# Mutating a minibinder against an actinomycete lysophospholipase

The starting design is a 65-residue minibinder of strands and a helix, with no reliably predicted placement on its target, a lysophospholipase from Actinomycetes.

Target sequence: MSETDGGAGTGRTIVFIHGLWLTSASWQPWIDRFAARGHRGIAPEWPGMDRPLDELRAAPRAESRVGITEVTDSYAAVIASLPEAPILIGHSFGGLIVQMLLDRGVGEAGIALSPAPVRGVLRLPPATLRTSSPVLSKPATRHQLVGLTKAQWFYSFGNTLTRAESDELHARLHAPTPGRPLWQAAFANLNPKAVSRVDFGKVDRAPLLIIGADADHTVPASVSREAYQRQRRSGAITAYHESPGRPHLTAVVPGWEAVADFALDWALAPRSGEI

Starting design: MNYILKLGNYTLYSLKLPGNKRELIVVKKLDSGEERTHSVIIDADESAEVVESKFDDLLDKVEAD

All structures and effects on binding here come from computation, not measurement. Each variant is built on and compared with the reference, the best design so far. Residues numbered above 65 belong to the target, and the rest to the binder.

## I4K, L5K and L7Y

Ile4, Leu5 and Leu7 lie in the first strand, with no dependable contacts. What happens with two lysines and a tyrosine in their place?

Result: The variant ranks lower and still has no settled position, so contacts cannot explain the drop.

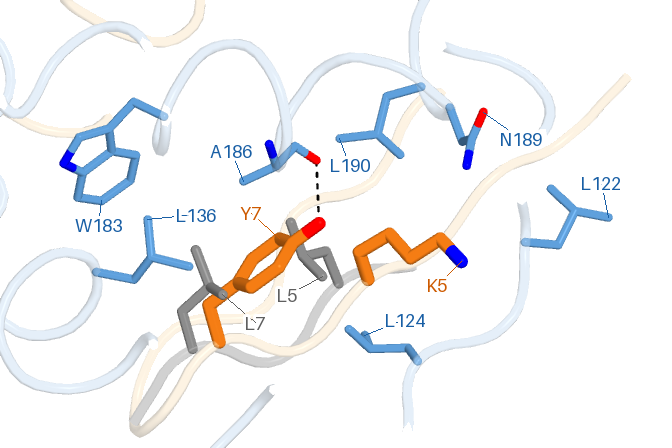
L7Y and L5K near target Leu124, Leu136 and Leu190, with old side chains gray, new ones orange and target residues blue. Throughout, dashed lines are the polar contacts of just the one model drawn; the text counts only contacts that most of the models share.

## A48K

Ala48, in the helix, has no known partner yet. How does a long, positive lysine fare here?

Result: The mutation is expected to hurt. The placement remains uncertain, as does the cause.

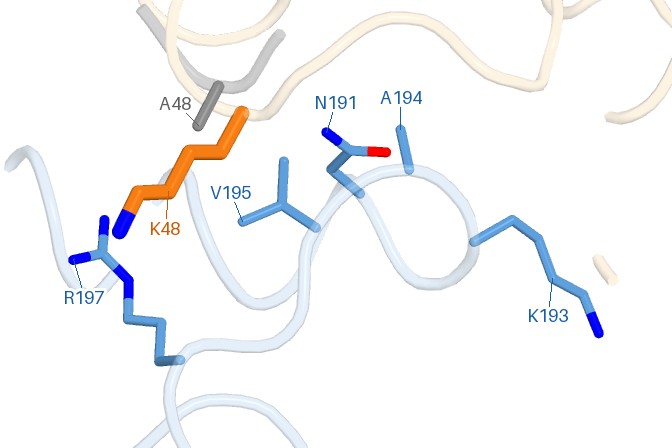
A48K near target Asn191, Lys193 and Arg197.

## L59F

Leu59, also in the helix, has no established contacts. What does an aromatic ring change?

Result: The ranking is essentially unchanged, and no trustworthy binding mode appears. The starting design remains the reference.

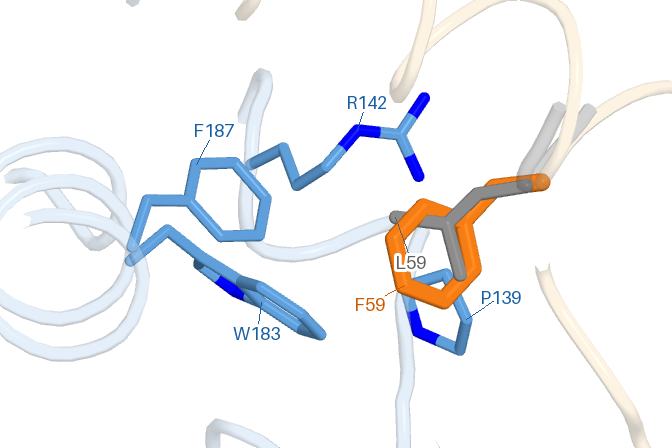
L59F near target Pro139, Arg142, Trp183 and Phe187.

## A48E, E49F and D56E

Ala48, Glu49 and Asp56 are helix residues without defined partners. What follows when they become glutamate, phenylalanine and glutamate?

Result: This variant underperforms in silico. With its placement unresolved, no one mutation can be blamed.

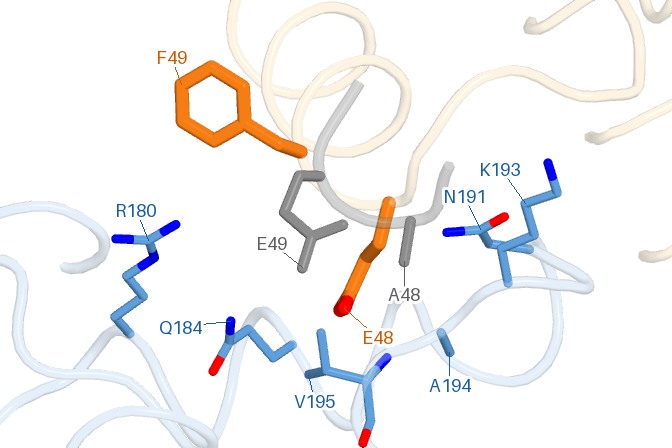
A48E and E49F near target Arg180, Gln184 and Lys193.

## L24Q and L59F

Neither Leu24, in the third strand, nor Leu59 has a reliable contact. How does a polar glutamine at 24 combine with phenylalanine at 59?

Result: The pair ranks far higher and becomes the reference, now with a defined binding mode. Phe59 rests against target Pro139, Arg142, Trp183 and Phe187, a largely nonpolar patch suited to a ring, while Gln24 only grazes Leu190. Since L59F alone made little difference, L24Q appears to matter, by itself or in combination, though its faint contact does not explain why.

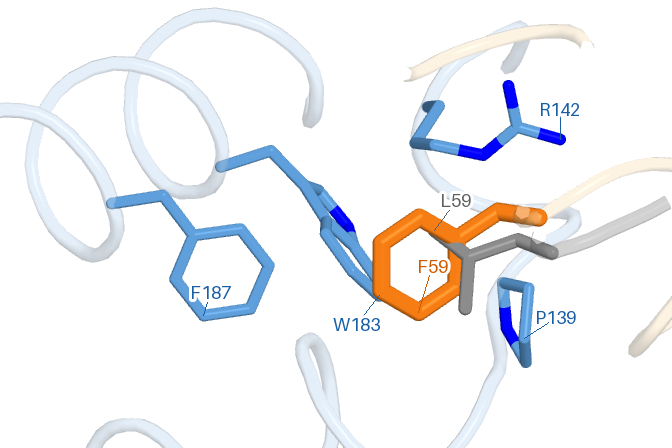
L59F beside target Pro139, Arg142, Trp183 and Phe187.

## L5Y

Leu5, in the first strand, lightly brushes target Leu124, Leu129 and Phe187. What does tyrosine do here?

Result: It outperforms the reference in silico and is carried forward. Tyr5 lies against Leu124 and Leu190, its broader ring probably covering these leucines more fully. The gain comes despite the loss of a salt bridge between binder Glu52 and target Arg180.

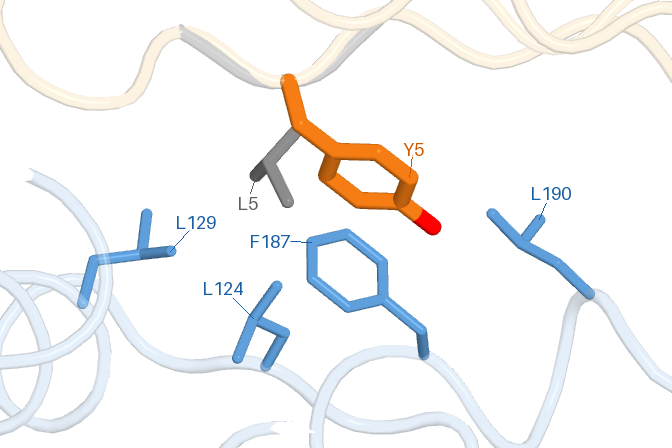
L5Y among target Leu124, Leu129, Phe187 and Leu190.

## Y3I

Tyr3, in the same strand, leans on target Leu190. How does isoleucine compare?

Result: The variant ranks lower. Ile3 makes no lasting contact, perhaps because it is too short, and binder Glu63 loses its hydrogen bond to His143. New contacts from Tyr5 to Ala186 and from Phe59 to Phe187 apparently do not compensate.

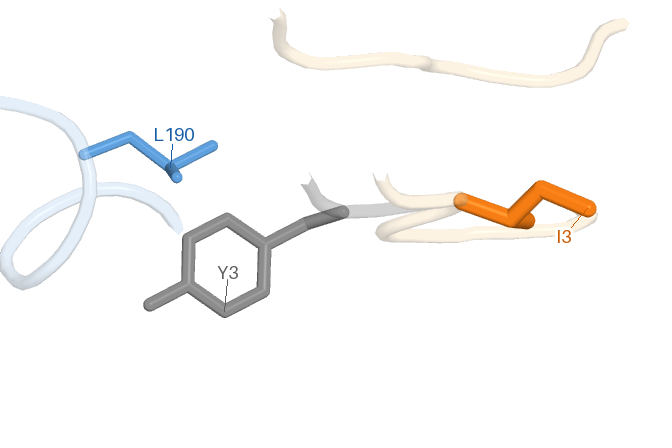
Y3I beside target Leu190.

## G8Y

Gly8 sits in a loop, just skimming target Ser137. What is the effect of giving it a tyrosine side chain?

Result: G8Y is expected to hurt, despite added contacts. Tyr8 hydrogen-bonds to the backbone of Leu129 and Ser133 and presses against Ser133, Leu136 and Ser137, and the Glu52 salt bridge returns. However, binder Tyr10 loses its backbone partner Leu136 and its contact with Ser137, and Glu63 leaves Ala140. The ring may displace its neighbor, or the turn may need glycine's flexibility.

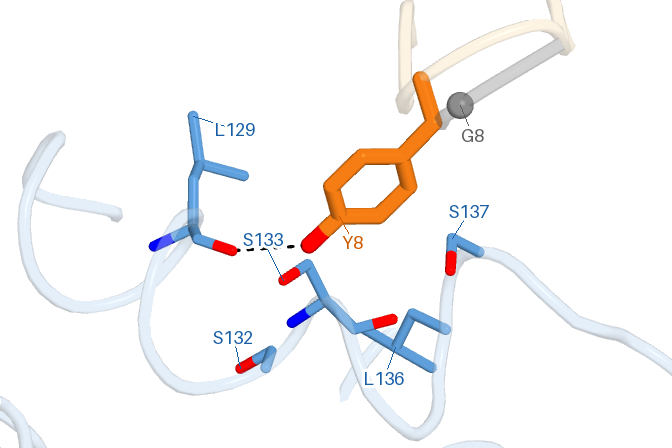
G8Y near target Leu129, Ser133, Leu136 and Ser137.

## Y3W and E52M

Tyr3 contacts target Leu190, and Glu52, in the helix, hydrogen-bonds to Gln184. How do tryptophan and methionine fare in their places?

Result: The ranking falls far lower, and the placement becomes unreliable. Methionine cannot replace glutamate's polar bonding, and tryptophan may fit poorly at 3, but the two effects cannot be separated.

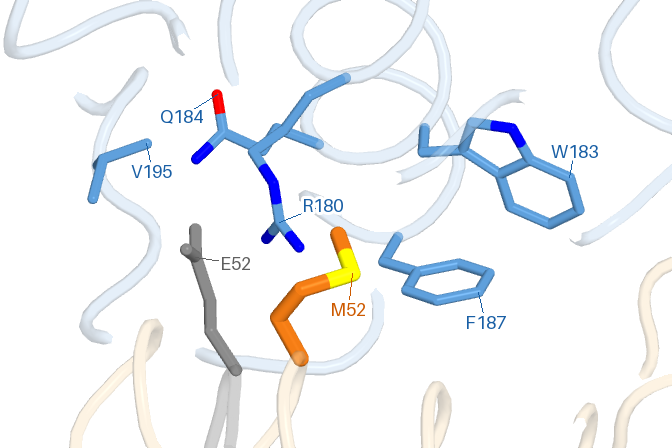
E52M near target Arg180, Trp183 and Gln184.

## L7F

Leu7, in the first strand, nestles against target Leu136 and Phe187. What changes with phenylalanine?

Result: The variant ranks higher and is the new reference. Phe7 keeps both partners and adds Trp183, suggesting that a ring fills this aromatic patch better. Glu52 regains its salt bridge to Arg180, although Tyr5 loses Leu124 and Tyr10 loses Leu136 and Ser137.

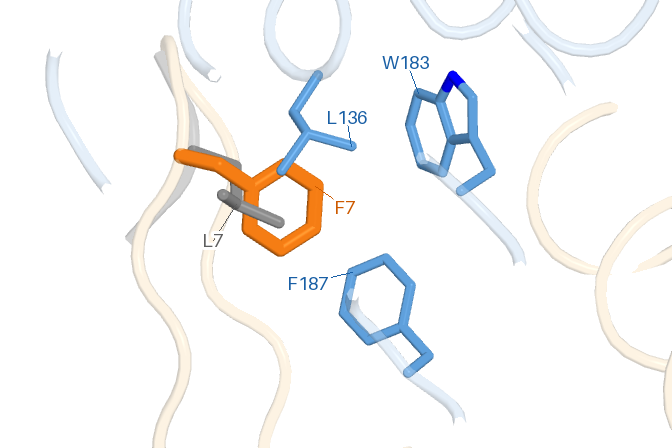
L7F beside target Leu136, Trp183 and Phe187.

## I42L and A48K

Ile42, in the fourth strand, has no consistent target contact, while Ala48 grazes Asn191, Lys193 and Val195. What do leucine at 42 and lysine at 48 bring?

Result: The variant underperforms by a wide margin in silico and loses its defined position. Lys48 could crowd the target or repel Lys193, although I42L may also contribute.

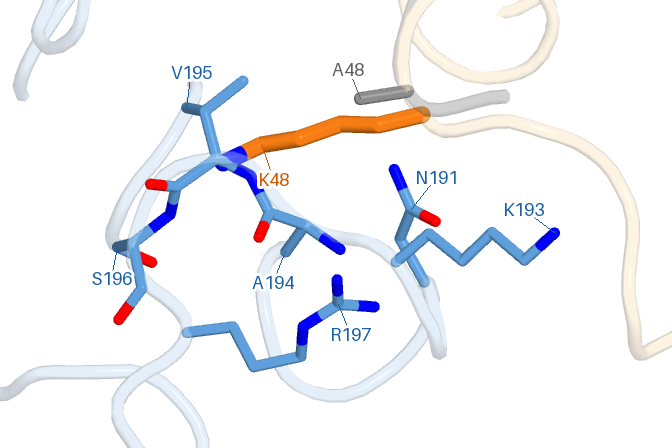
A48K near target Asn191, Lys193 and Val195, with the variant overlaid on the earlier design's pose.

## Y10W, V51I and L58F

Tyr10, in the second strand, touches target Pro139. In the helix, Val51 touches Asn191 and Leu58 has no regular target partner. What happens when all three grow larger?

Result: Together they are expected to hurt greatly, leaving no dependable binding mode. Contacts cannot show which mutation is responsible.

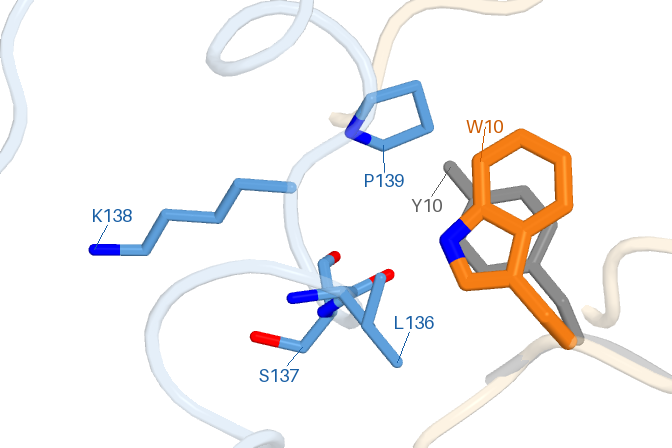
Y10W near target Leu136, Ser137 and Pro139, with the variant overlaid on the earlier design's pose.

## Q24E and A48L

Gln24 sits at the edge of target Leu190, and Ala48 just reaches Asn191, Lys193 and Val195. How do glutamate and leucine compare?

Result: This pair ranks far lower, with no settled placement. Charge beside Leu190 may be costly. Positive, negative and nonpolar replacements of Ala48 have all appeared in lower-ranking variants, hinting at limited room, though most came with other mutations.

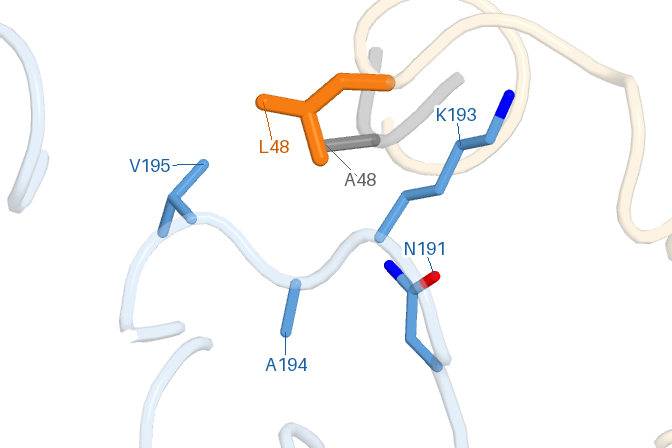
A48L near target Asn191, Lys193 and Val195.

## F59R and E63D

Phe59 lies against target Pro139 and Trp183, and Glu63, further along the helix, brushes Pro139. What follows from arginine at 59 and aspartate at 63?

Result: In silico, the variant underperforms heavily and can no longer be placed reliably. Arginine plausibly puts charge on a nonpolar patch near target Arg142, while aspartate shortens the reach at 63. Neither is tested alone.

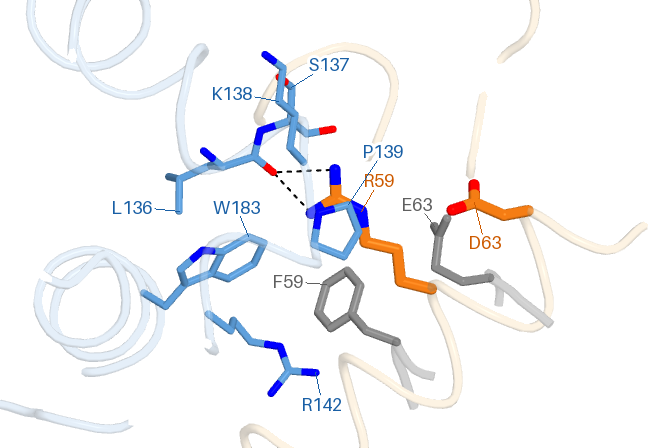
F59R and E63D near target Pro139, Arg142 and Trp183.

## Y10W, R36K and V51I

Tyr10 contacts target Pro139 and Val51 contacts Asn191, while Arg36, in the fourth strand, has no stable target partner. How do tryptophan at 10 and isoleucine at 51 fare alongside lysine at 36?

Result: The variant ranks higher and becomes the reference. Trp10 hydrogen-bonds to the Leu136 backbone and rests on Ser137 and Trp183. Ile51 meets Pro192 and Lys193, while Lys36 stays off the target. Binder Ile42 and Ala44 also reach Pro192 and Tyr5 regains Leu124, though a few contacts lapse, including Phe7 with Trp183.

No single mutation can take the credit. The earlier variant sharing Y10W and V51I probably suffered from L58F, perhaps through disturbed packing within the binder, though a rescue by R36K is also possible.

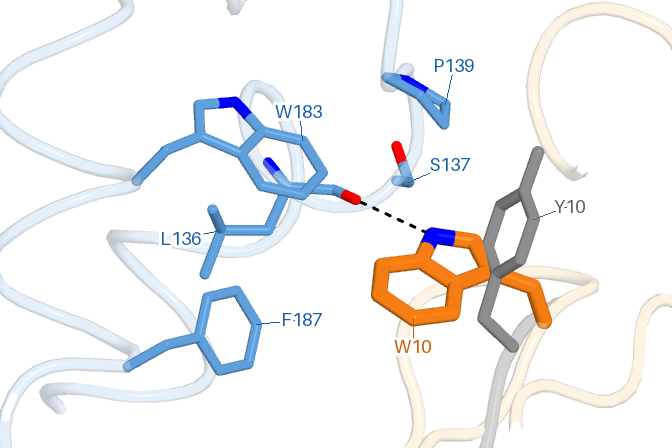
Y10W beside target Leu136, Ser137 and Trp183.

## R22S

Arg22, in the third strand, lies against target Leu190. What does a small serine do here?

Result: The ranking holds about level, and the reference stays. Ser22 makes no persistent contact, so arginine's contribution seems dispensable, perhaps because several other binder residues cover Leu190.

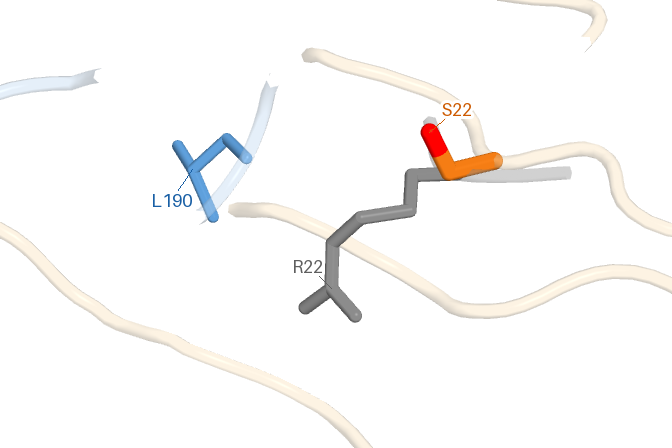
R22S near target Leu190.

## What the target wants

The best design carries L5Y, L7F, Y10W, L24Q, R36K, V51I and L59F. It ranks far higher than the start and has a confidently predicted interface.

Final design: MNYIYKFGNWTLYSLKLPGNKREQIVVKKLDSGEEKTHSVIIDADESAEVIESKFDDLFDKVEAD

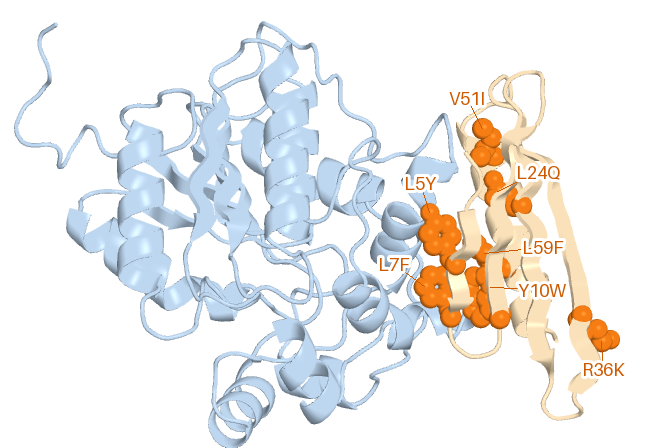
The final complex, with the target pale blue, the binder pale orange and side chains that differ from the start as orange spheres.

The predictions favor aromatic rings over the target's nonpolar surface. Binder Tyr3 and Tyr5 cover Leu190, with Tyr5 also reaching Leu124, while Phe7, Trp10 and Phe59 share the patch around Leu136, Trp183 and Phe187. The rings at 5 and 7 have the clearest support, since each is expected to help as a single mutation. Neutral Gln24 and Phe55 adjoin Leu190, and aliphatic Ile42 and Ile51 meet Pro192.

Along the binder's helix, the predicted interface relies on acidic side chains. Glu52 and Asp56 pair with target Arg180, and Asp56, Asp60 and Glu63 with Arg142. Glu52 and Glu63 also hydrogen-bond to Gln184 and His143, respectively.

The predictions disfavor isoleucine at 3, tyrosine in place of Gly8 and larger residues at 48. On evidence from combined mutations only, they also argue against charge at 24 or 59, phenylalanine at 58 and removing the acid at 52.